# Nanobody variants against a strand and helix surface of SsrA-binding protein

The surface covered by the binder combined β-strands near the target's N-terminus, a central helix and a long C-terminal helix. The target was SsrA-binding protein from Listeria monocytogenes serotype 4b, and the binder was a nanobody. Every structure and binding effect described here was predicted by computation, not measured.

Target sequence: MPKGDGKLVAQNKKARHDYAIEETFEAGIVLQGTEIKSVRNARVNLKDSYARIDKGEIFLHNMHISPYEQGNRYNHDPLRTRKLLLHKKQISRLIGETKESGYSIVPLKMYIKDGYAKVLIGVARGKKKYDKRQDLKQKEAKRDIERAFKERQQ

Starting nanobody: QVQLQESGGGLVQPGSSLRLSCAASGFDIDKYAMHWVRQAPGKGPEWVSIISGYGGPTNYATSVKGRFSISRDNPSKTLYLQMNSLRPEDSAVYYCARKKLGGGQDPNGYGKYYRGQGTQVTVSS

The predicted pose of the binder on its target:
Amino acid sequence: MPKGDGKLVAQNKKARHDYAIEETFEAGIVLQGTEIKSVRNARVNLKDSYARIDKGEIFLHNMHISPYEQGNRYNHDPLRTRKLLLHKKQISRLIGETKESGYSIVPLKMYIKDGYAKVLIGVARGKKKYDKRQDLKQKEAKRDIERAFKERQQ
Amino acid sequence: QVQLQESGGGLVQPGSSLRLSCAASGFDIDKYAMHWVRQAPGKGPEWVSIISGYGGPTNYATSVKGRFSISRDNPSKTLYLQMNSLRPEDSAVYYCARKKLGGGQDPNGYGKYYRGQGTQVTVSS
Repeated sequence: MPKGDGKLVAQNKKARHDYAIEETFEAGIVLQGTEIKSVRNARVNLKDSYARIDKGEIFLHNMHISPYEQGNRYNHDPLRTRKLLLHKKQISRLIGETKESGYSIVPLKMYIKDGYAKVLIGVARGKKKYDKRQDLKQKEAKRDIERAFKERQQ
Repeated sequence: QVQLQESGGGLVQPGSSLRLSCAASGFDIDKYAMHWVRQAPGKGPEWVSIISGYGGPTNYATSVKGRFSISRDNPSKTLYLQMNSLRPEDSAVYYCARKKLGGGQDPNGYGKYYRGQGTQVTVSS
């Protein structure tokens, strides 16, 4: 991770090991109330979170931001769904990817950059699993690239 | 425009080492999974190795595991394949590749890849 990209808040270490990350995107995130203060205090958990596209927008699910005690009037469900901010062309690329089978969108890390919370998301092949199915997902990627090379040579 | 150019191949004896390079332009190499694929004469393409797009894990074909190492240098936009303990069966044209991801590339399929022209590795006594 480049050290000049801001202050790290949270990492999704398990996603880095569970998936082949095909492409990454830096996204903004819409926060409510005092969530940004919890984020700055690294009170964020990305484990088992995921992103989905709904009606042309992208949303991050199952990310935990702990409540901030001083400003609890604006606190919401720690696991509430949050909107991610990407350029329209980036969302269009992700729409194309998520329509094809075998791809998911996972957050990889969260950080503060120039005063703003950012989430690095990745297009990942396969679903997260804790078994030998990691090897099977690599075999699927292997078959995909070998077939593609055969087709281009024709 | 995305371009990849492989280099570093050559004729070597069994047991030797070589390091292949892949110069990338038109994209940030650290944002994408990168692959090495090889093809020997008269044989189909064989996937060799992957490095994840987030500086994450690497993986290798069983035939090269323990002997080959994939890496990249993000500032110079260069992908590497360090090949140790080379064997005659490693002789092939080696290509680096990046997947063309789906946002508008091919609505009926996926799995197309950018690649370079390849670099020849010949392991012979």

Residues were numbered sequentially along each chain, without an antibody numbering scheme. Each trial applied several edits to the reference, meaning the best nanobody so far, and was compared with it.

## CDR2 and the far end of CDR3

Trial 1 changed serine 52 to arginine in the CDR2 loop and tyrosine 113 to phenylalanine in CDR3. The starting nanobody could not be placed reliably on the target, so its residues had no assignable contacts. Computed binding went down. The variant's placement was also uncertain, leaving the effects of the added charge and the lost hydroxyls unresolved.

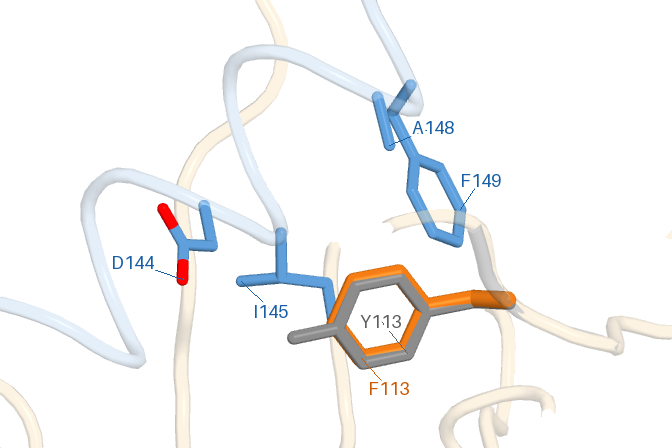
Tyrosine 113 to phenylalanine is shown with the old binder laid onto the new pose, the old side chain gray, the new one orange, and target Asp144, Ile145, Ala148 and Phe149 blue. Here and below, any dashes link polar atoms that lie close in one sampled model; a bond that most other predictions lack is treated as absent in the text.

Trial 2 combined proline 57 to aspartate in CDR2 with tyrosine 110 to arginine and glycine 111 to proline in CDR3, all at positions without known partners. The set was predicted to be harmless but brought no clear gain, and it was not kept. New charges and a presumably stiffer CDR3 did not define a binding mode.

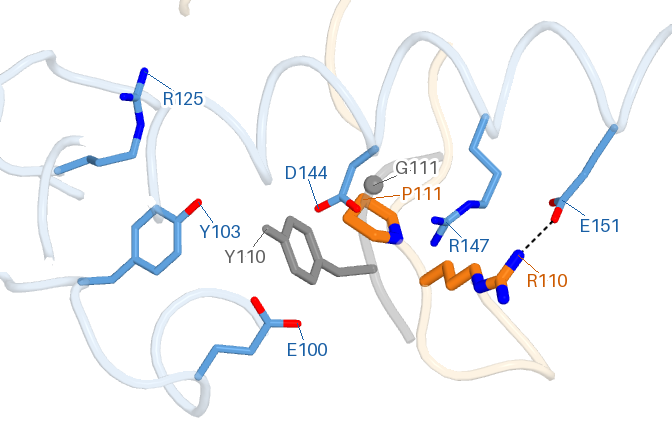
Tyrosine 110 to arginine and glycine 111 to proline are shown with target Asp144, Arg147 and Glu151.

In trial 3, the edits were glycine 102 to alanine and glycine 111 to alanine, both in CDR3. Computed binding stayed about level, and the reference was retained. Alanine restricts the backbone more than glycine does, but the nanobody's orientation remained undetermined.

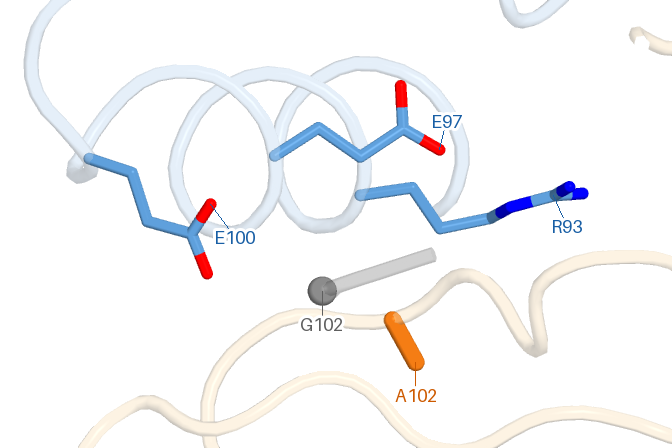
Glycine 102 to alanine appears with target Arg93, Glu97 and Glu100.

## CDR3 and its neighbouring loops

Trial 4 changed lysine 99 to phenylalanine, leucine 101 to tyrosine, glycine 103 to threonine and aspartate 106 to asparagine, all in CDR3. Together they were predicted to be harmful. The loop lost charged groups and gained aromatic bulk, but no dependable complex showed which change mattered.

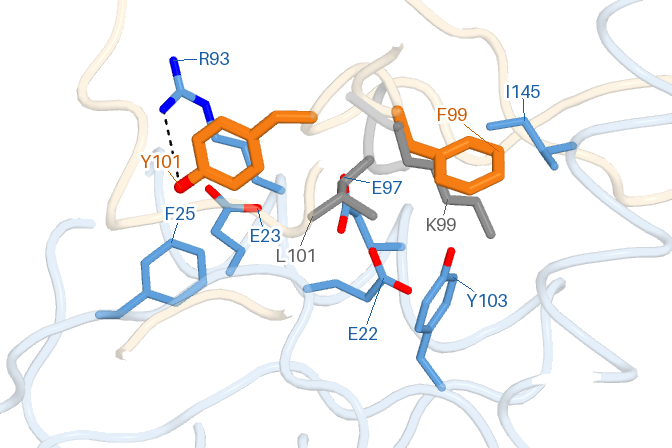
Leucine 101 to tyrosine and lysine 99 to phenylalanine are drawn with target Glu22, Glu23, Arg93 and Glu97.

Trial 5 paired serine 52 to isoleucine with tyrosine 113 to asparagine. Computed binding fell. CDR2 gained a branched hydrophobic group while CDR3 exchanged a ring for a small amide, and without trustworthy contacts either could have been responsible.

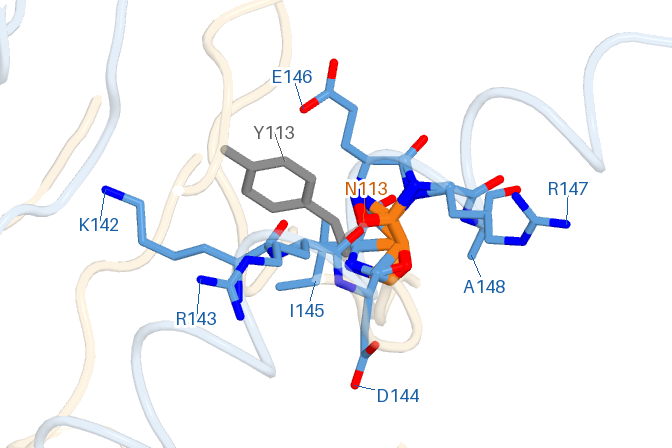
Tyrosine 113 to asparagine is shown with target Asp144, Ile145 and Ala148, the old binder laid onto the new pose.

Glycine 102 to histidine and tyrosine 110 to asparagine made up trial 6. These polar CDR3 edits left computed binding essentially unchanged and were not carried forward. Where the nanobody sat was still unclear.

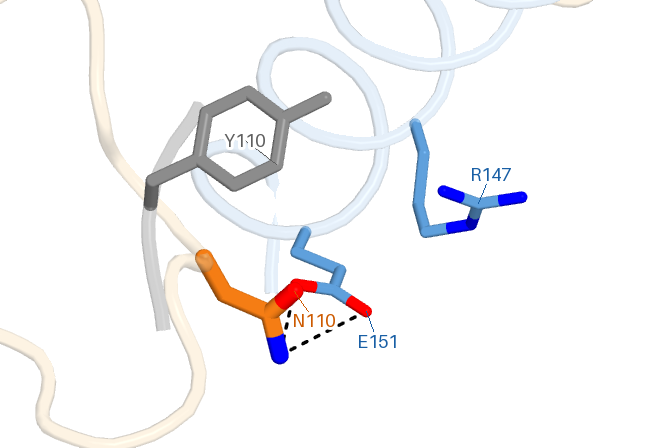
Tyrosine 110 to asparagine appears with target Arg147 and Glu151, the old binder superimposed on the new pose.

Trial 7 changed leucine 101 to lysine and tyrosine 113 to leucine. The pair was predicted to be harmful. No reliable contacts explained this, although charging a hydrophobic position and removing an aromatic ring were both possible costs.

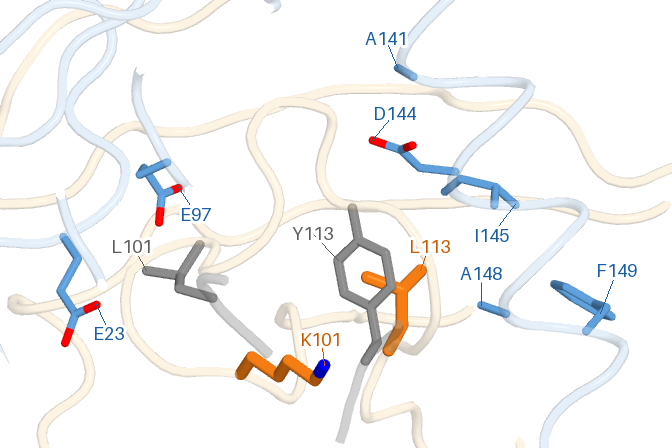
Tyrosine 113 to leucine and leucine 101 to lysine are drawn with target Glu23, Glu97, Ile145 and Ala148.

Trial 8 spanned all three loops, with alanine 33 to serine in CDR1, proline 57 to threonine in CDR2 and leucine 101 to proline in CDR3. Computed binding went down, and the complex remained poorly defined. Proline might have constrained CDR3 unfavorably, but its effect was not isolated.

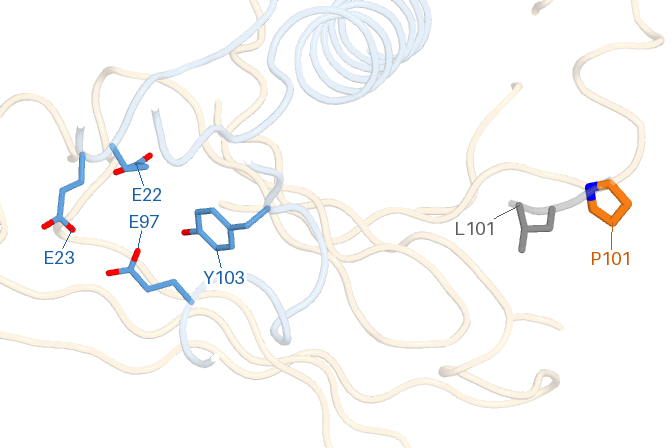
Leucine 101 to proline is shown with target Glu22, Glu23, Glu97 and Tyr103.

## The start of CDR2, with CDR1 and CDR3

Trial 9 introduced glycine 53 to tyrosine in CDR2, with glycine 103 to tyrosine and tyrosine 113 to aspartate in CDR3. This combination was predicted to be harmful. No credible placement emerged, so crowding by the new rings and loss of the ring at position 113 were only conjectures.

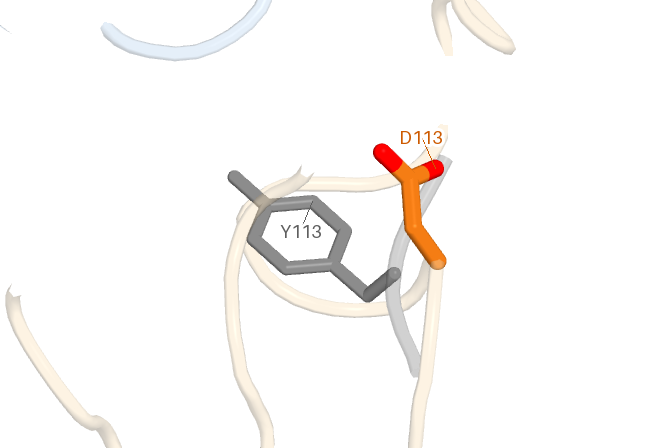
Tyrosine 113 to aspartate is shown with the old binder laid onto the new pose and no target residue near enough to draw.

Trial 10 changed serine 52 to tyrosine, tyrosine 110 to arginine and glycine 111 to proline, again at positions without known partners. Computed binding went up, and the variant became the reference.

The nanobody now had a well-defined position. Its Tyr52 rested against target Ala20 in a strand, while its Pro111 and Arg110 met Asp144 and Arg147, respectively, on the target's C-terminal helix, despite the like charges of the arginines. The same CDR3 edits had brought no gain in trial 2, which suggested that the ring at position 52 helped seat the binder. The two variants also differed at position 57, however.

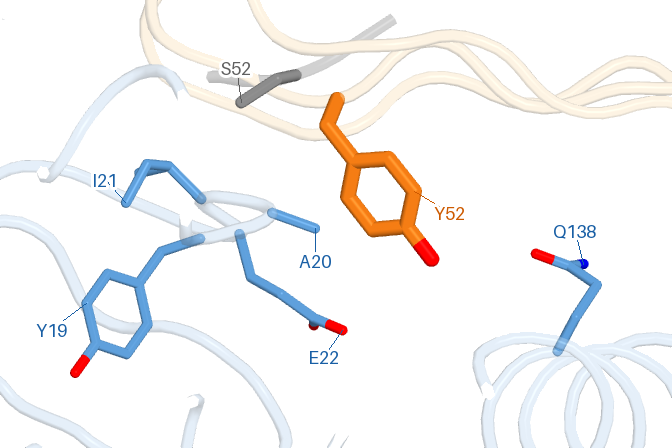
Serine 52 to tyrosine appears with target Tyr19, Ala20, Ile21 and Glu22.

Trial 11 combined alanine 33 to tyrosine, arginine 110 to glutamate and tyrosine 113 to leucine. In the reference, Ala33 lay against target Glu22 and hydrogen-bonded to it backbone to backbone, Arg110 touched target Arg147, and Tyr113 covered target Ile145 and Ala148. Computed binding dropped sharply, and the defined placement was lost.

A large ring at position 33 may have obstructed the close backbone pairing, and leucine may have covered the helix less well than tyrosine. Any relief of repulsion at position 110 did not rescue the set.

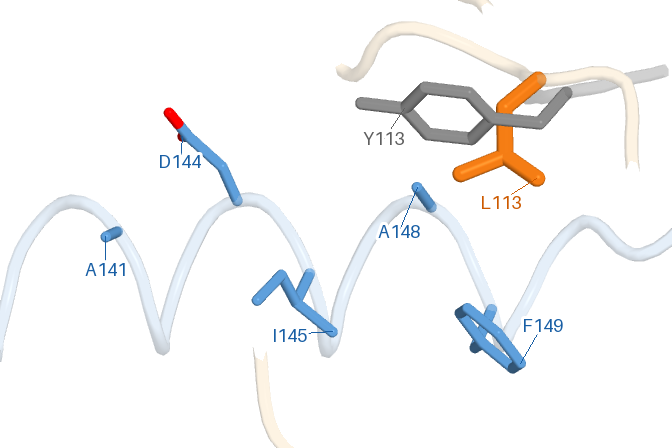
Tyrosine 113 to leucine is drawn with target Asp144, Ile145, Ala148 and Phe149.

In trial 12, the edits were tyrosine 32 to arginine in CDR1, tyrosine 52 to methionine in CDR2 and asparagine 108 to tryptophan in CDR3. Binder Tyr32 had touched target Glu23 and binder Tyr52 had touched target Ala20, whereas Asn108 had no persistent partner. The edits were predicted to be harmful, and the nanobody could no longer be positioned reliably. Removing flat rings from the target strand was a plausible cause, although the added tryptophan could also have interfered.

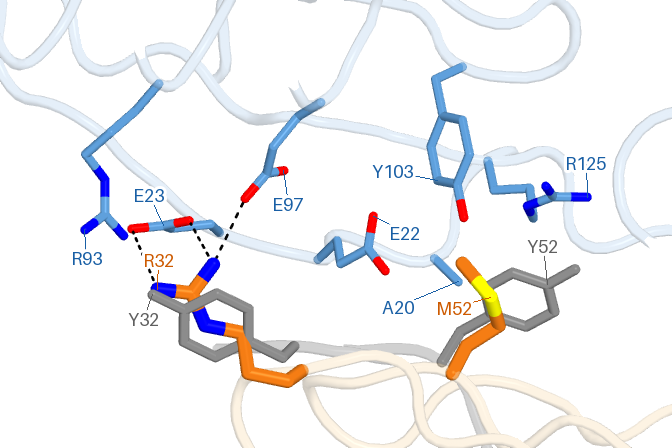
Tyrosine 52 to methionine and tyrosine 32 to arginine are shown with target Ala20, Glu22 and Glu23.

Trial 13 paired glycine 53 to alanine with tyrosine 113 to phenylalanine. Binder Gly53 had shared a backbone hydrogen bond with target Ile21, and binder Tyr113 had lain over target Ile145 and Ala148. Computed binding rose by a large margin, and both edits entered the reference.

The new Ala53 kept the hydrogen bond and also nestled against target Ile21, while Phe113 kept the helix contacts and reached target Asp144. Binder Tyr54 lost contact with target Ile21, as did binder Asn59 with target Gln138. The alanine methyl probably filled a small space without disturbing the backbone pairing. Phenylalanine had accompanied a loss in trial 1, in a different background, and neither edit could be given sole credit here.

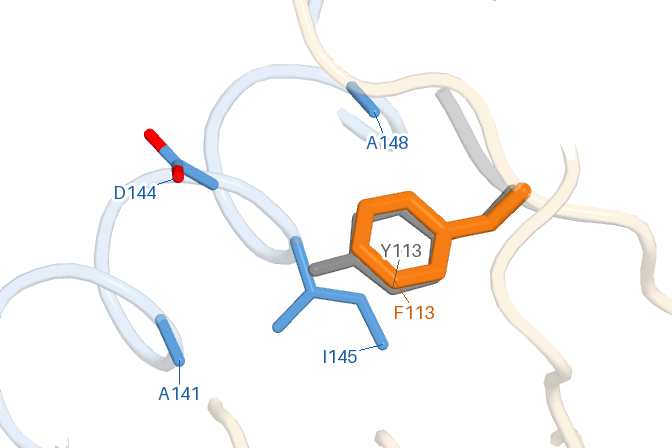
Tyrosine 113 to phenylalanine appears with target Ala141, Asp144, Ile145 and Ala148.

## CDR2 position 57 and the interface rim

Trial 14 changed proline 57 to threonine, glycine 103 to proline, lysine 112 to histidine and phenylalanine 113 to tyrosine. In the reference, Pro57 touched target Ala20 and Phe113 touched target Asp144, Ile145 and Ala148, while Gly103 and Lys112 had no lasting partners. The set was predicted to be helpful and gave the next reference.

The new Pro103 leaned on target Glu100, and Tyr113 retained target Ile145 and Ala148 but not Asp144. Neither Thr57 nor His112 engaged the target consistently. Elsewhere, binder Ala53 gained contact with target Glu22 and Glu23, and binder Tyr54 regained target Ile21. A stiffer CDR3 and a closer fit along the strand could both have contributed.

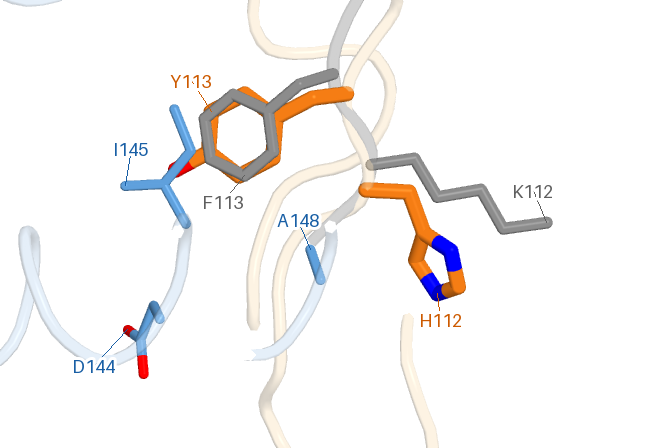
Phenylalanine 113 to tyrosine and lysine 112 to histidine are drawn with target Asp144, Ile145 and Ala148.

Trial 15 combined aspartate 30 to isoleucine in CDR1 with threonine 57 to aspartate in CDR2. Binder Asp30 had only grazed target Thr24, and binder Thr57 had no regular partner. Computed binding went up, and both edits were kept.

The new Asp57 formed salt bridges with target Arg16 and Lys127, whereas Ile30 made no sustained contact. Binder Lys99 gained a backbone hydrogen bond to target Arg93, and binder Ala53 lost its contact with target Glu22. Charge pairing was the likeliest explanation, though the edits were not separated. Asp57 had also been present in the neutral trial 2, so it may have helped only once CDR2 was seated beside this basic patch.

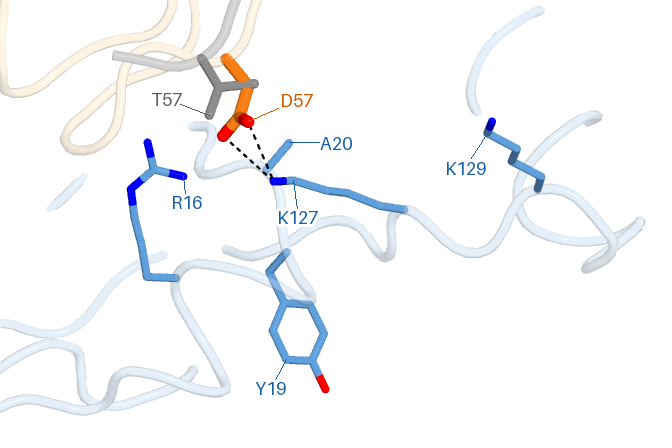
Threonine 57 to aspartate is shown with target Arg16, Tyr19, Lys127 and Lys129.

## The whole interface

The trial 15 variant was the best overall, with computed binding far above that of the start. It differed from the start in carrying Ile30, Tyr52, Ala53, Asp57, Pro103, Arg110, Pro111 and His112.

Final nanobody: QVQLQESGGGLVQPGSSLRLSCAASGFDIIKYAMHWVRQAPGKGPEWVSIIYAYGGDTNYATSVKGRFSISRDNPSKTLYLQMNSLRPEDSAVYYCARKKLGPGQDPNGRPHYYRGQGTQVTVSS

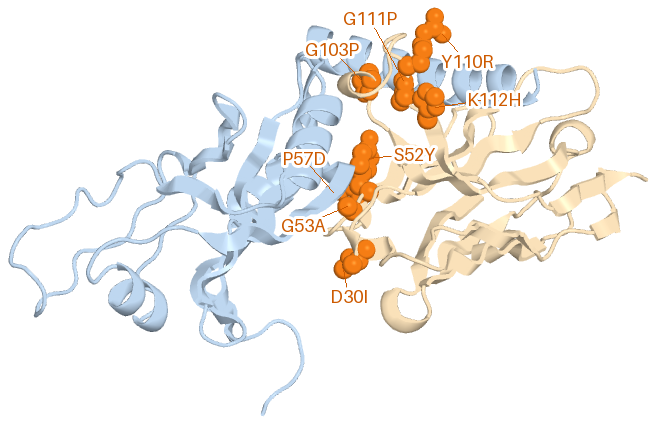
The whole final complex is shown with the target pale blue, the binder pale orange and the side chains that differ from the start as orange spheres.

Along the target strand from Ala20 to Thr24, the predictions favored backbone pairing through binder Lys31, Ala33 and Ala53. Small side chains suited positions 33 and 53, flanked by tyrosines at 32 and 52. An acidic side chain at position 57 complemented target Arg16 and Lys127. On the target's central helix, CDR3 made backbone hydrogen bonds involving target Arg93 and Gly96.

On the C-terminal helix, the predictions favored an aromatic residue at binder position 113, either tyrosine or phenylalanine, over target Ile145 and Ala148. Binder Pro111 met target Asp144, and binder Arg110 formed a salt bridge with target Glu151 that may have offset its closeness to target Arg147. The unedited framework residues Val37, Pro45, Trp47 and Tyr95 covered the hydrophobic face around target Ile145 and Phe149.

Because edits always came in groups, the features to avoid were less certain. The predictions disfavored variants that put bulky rings at binder positions 33 or 53, replaced Leu101, or gave up the aromatic side chains at 32, 52 or 113.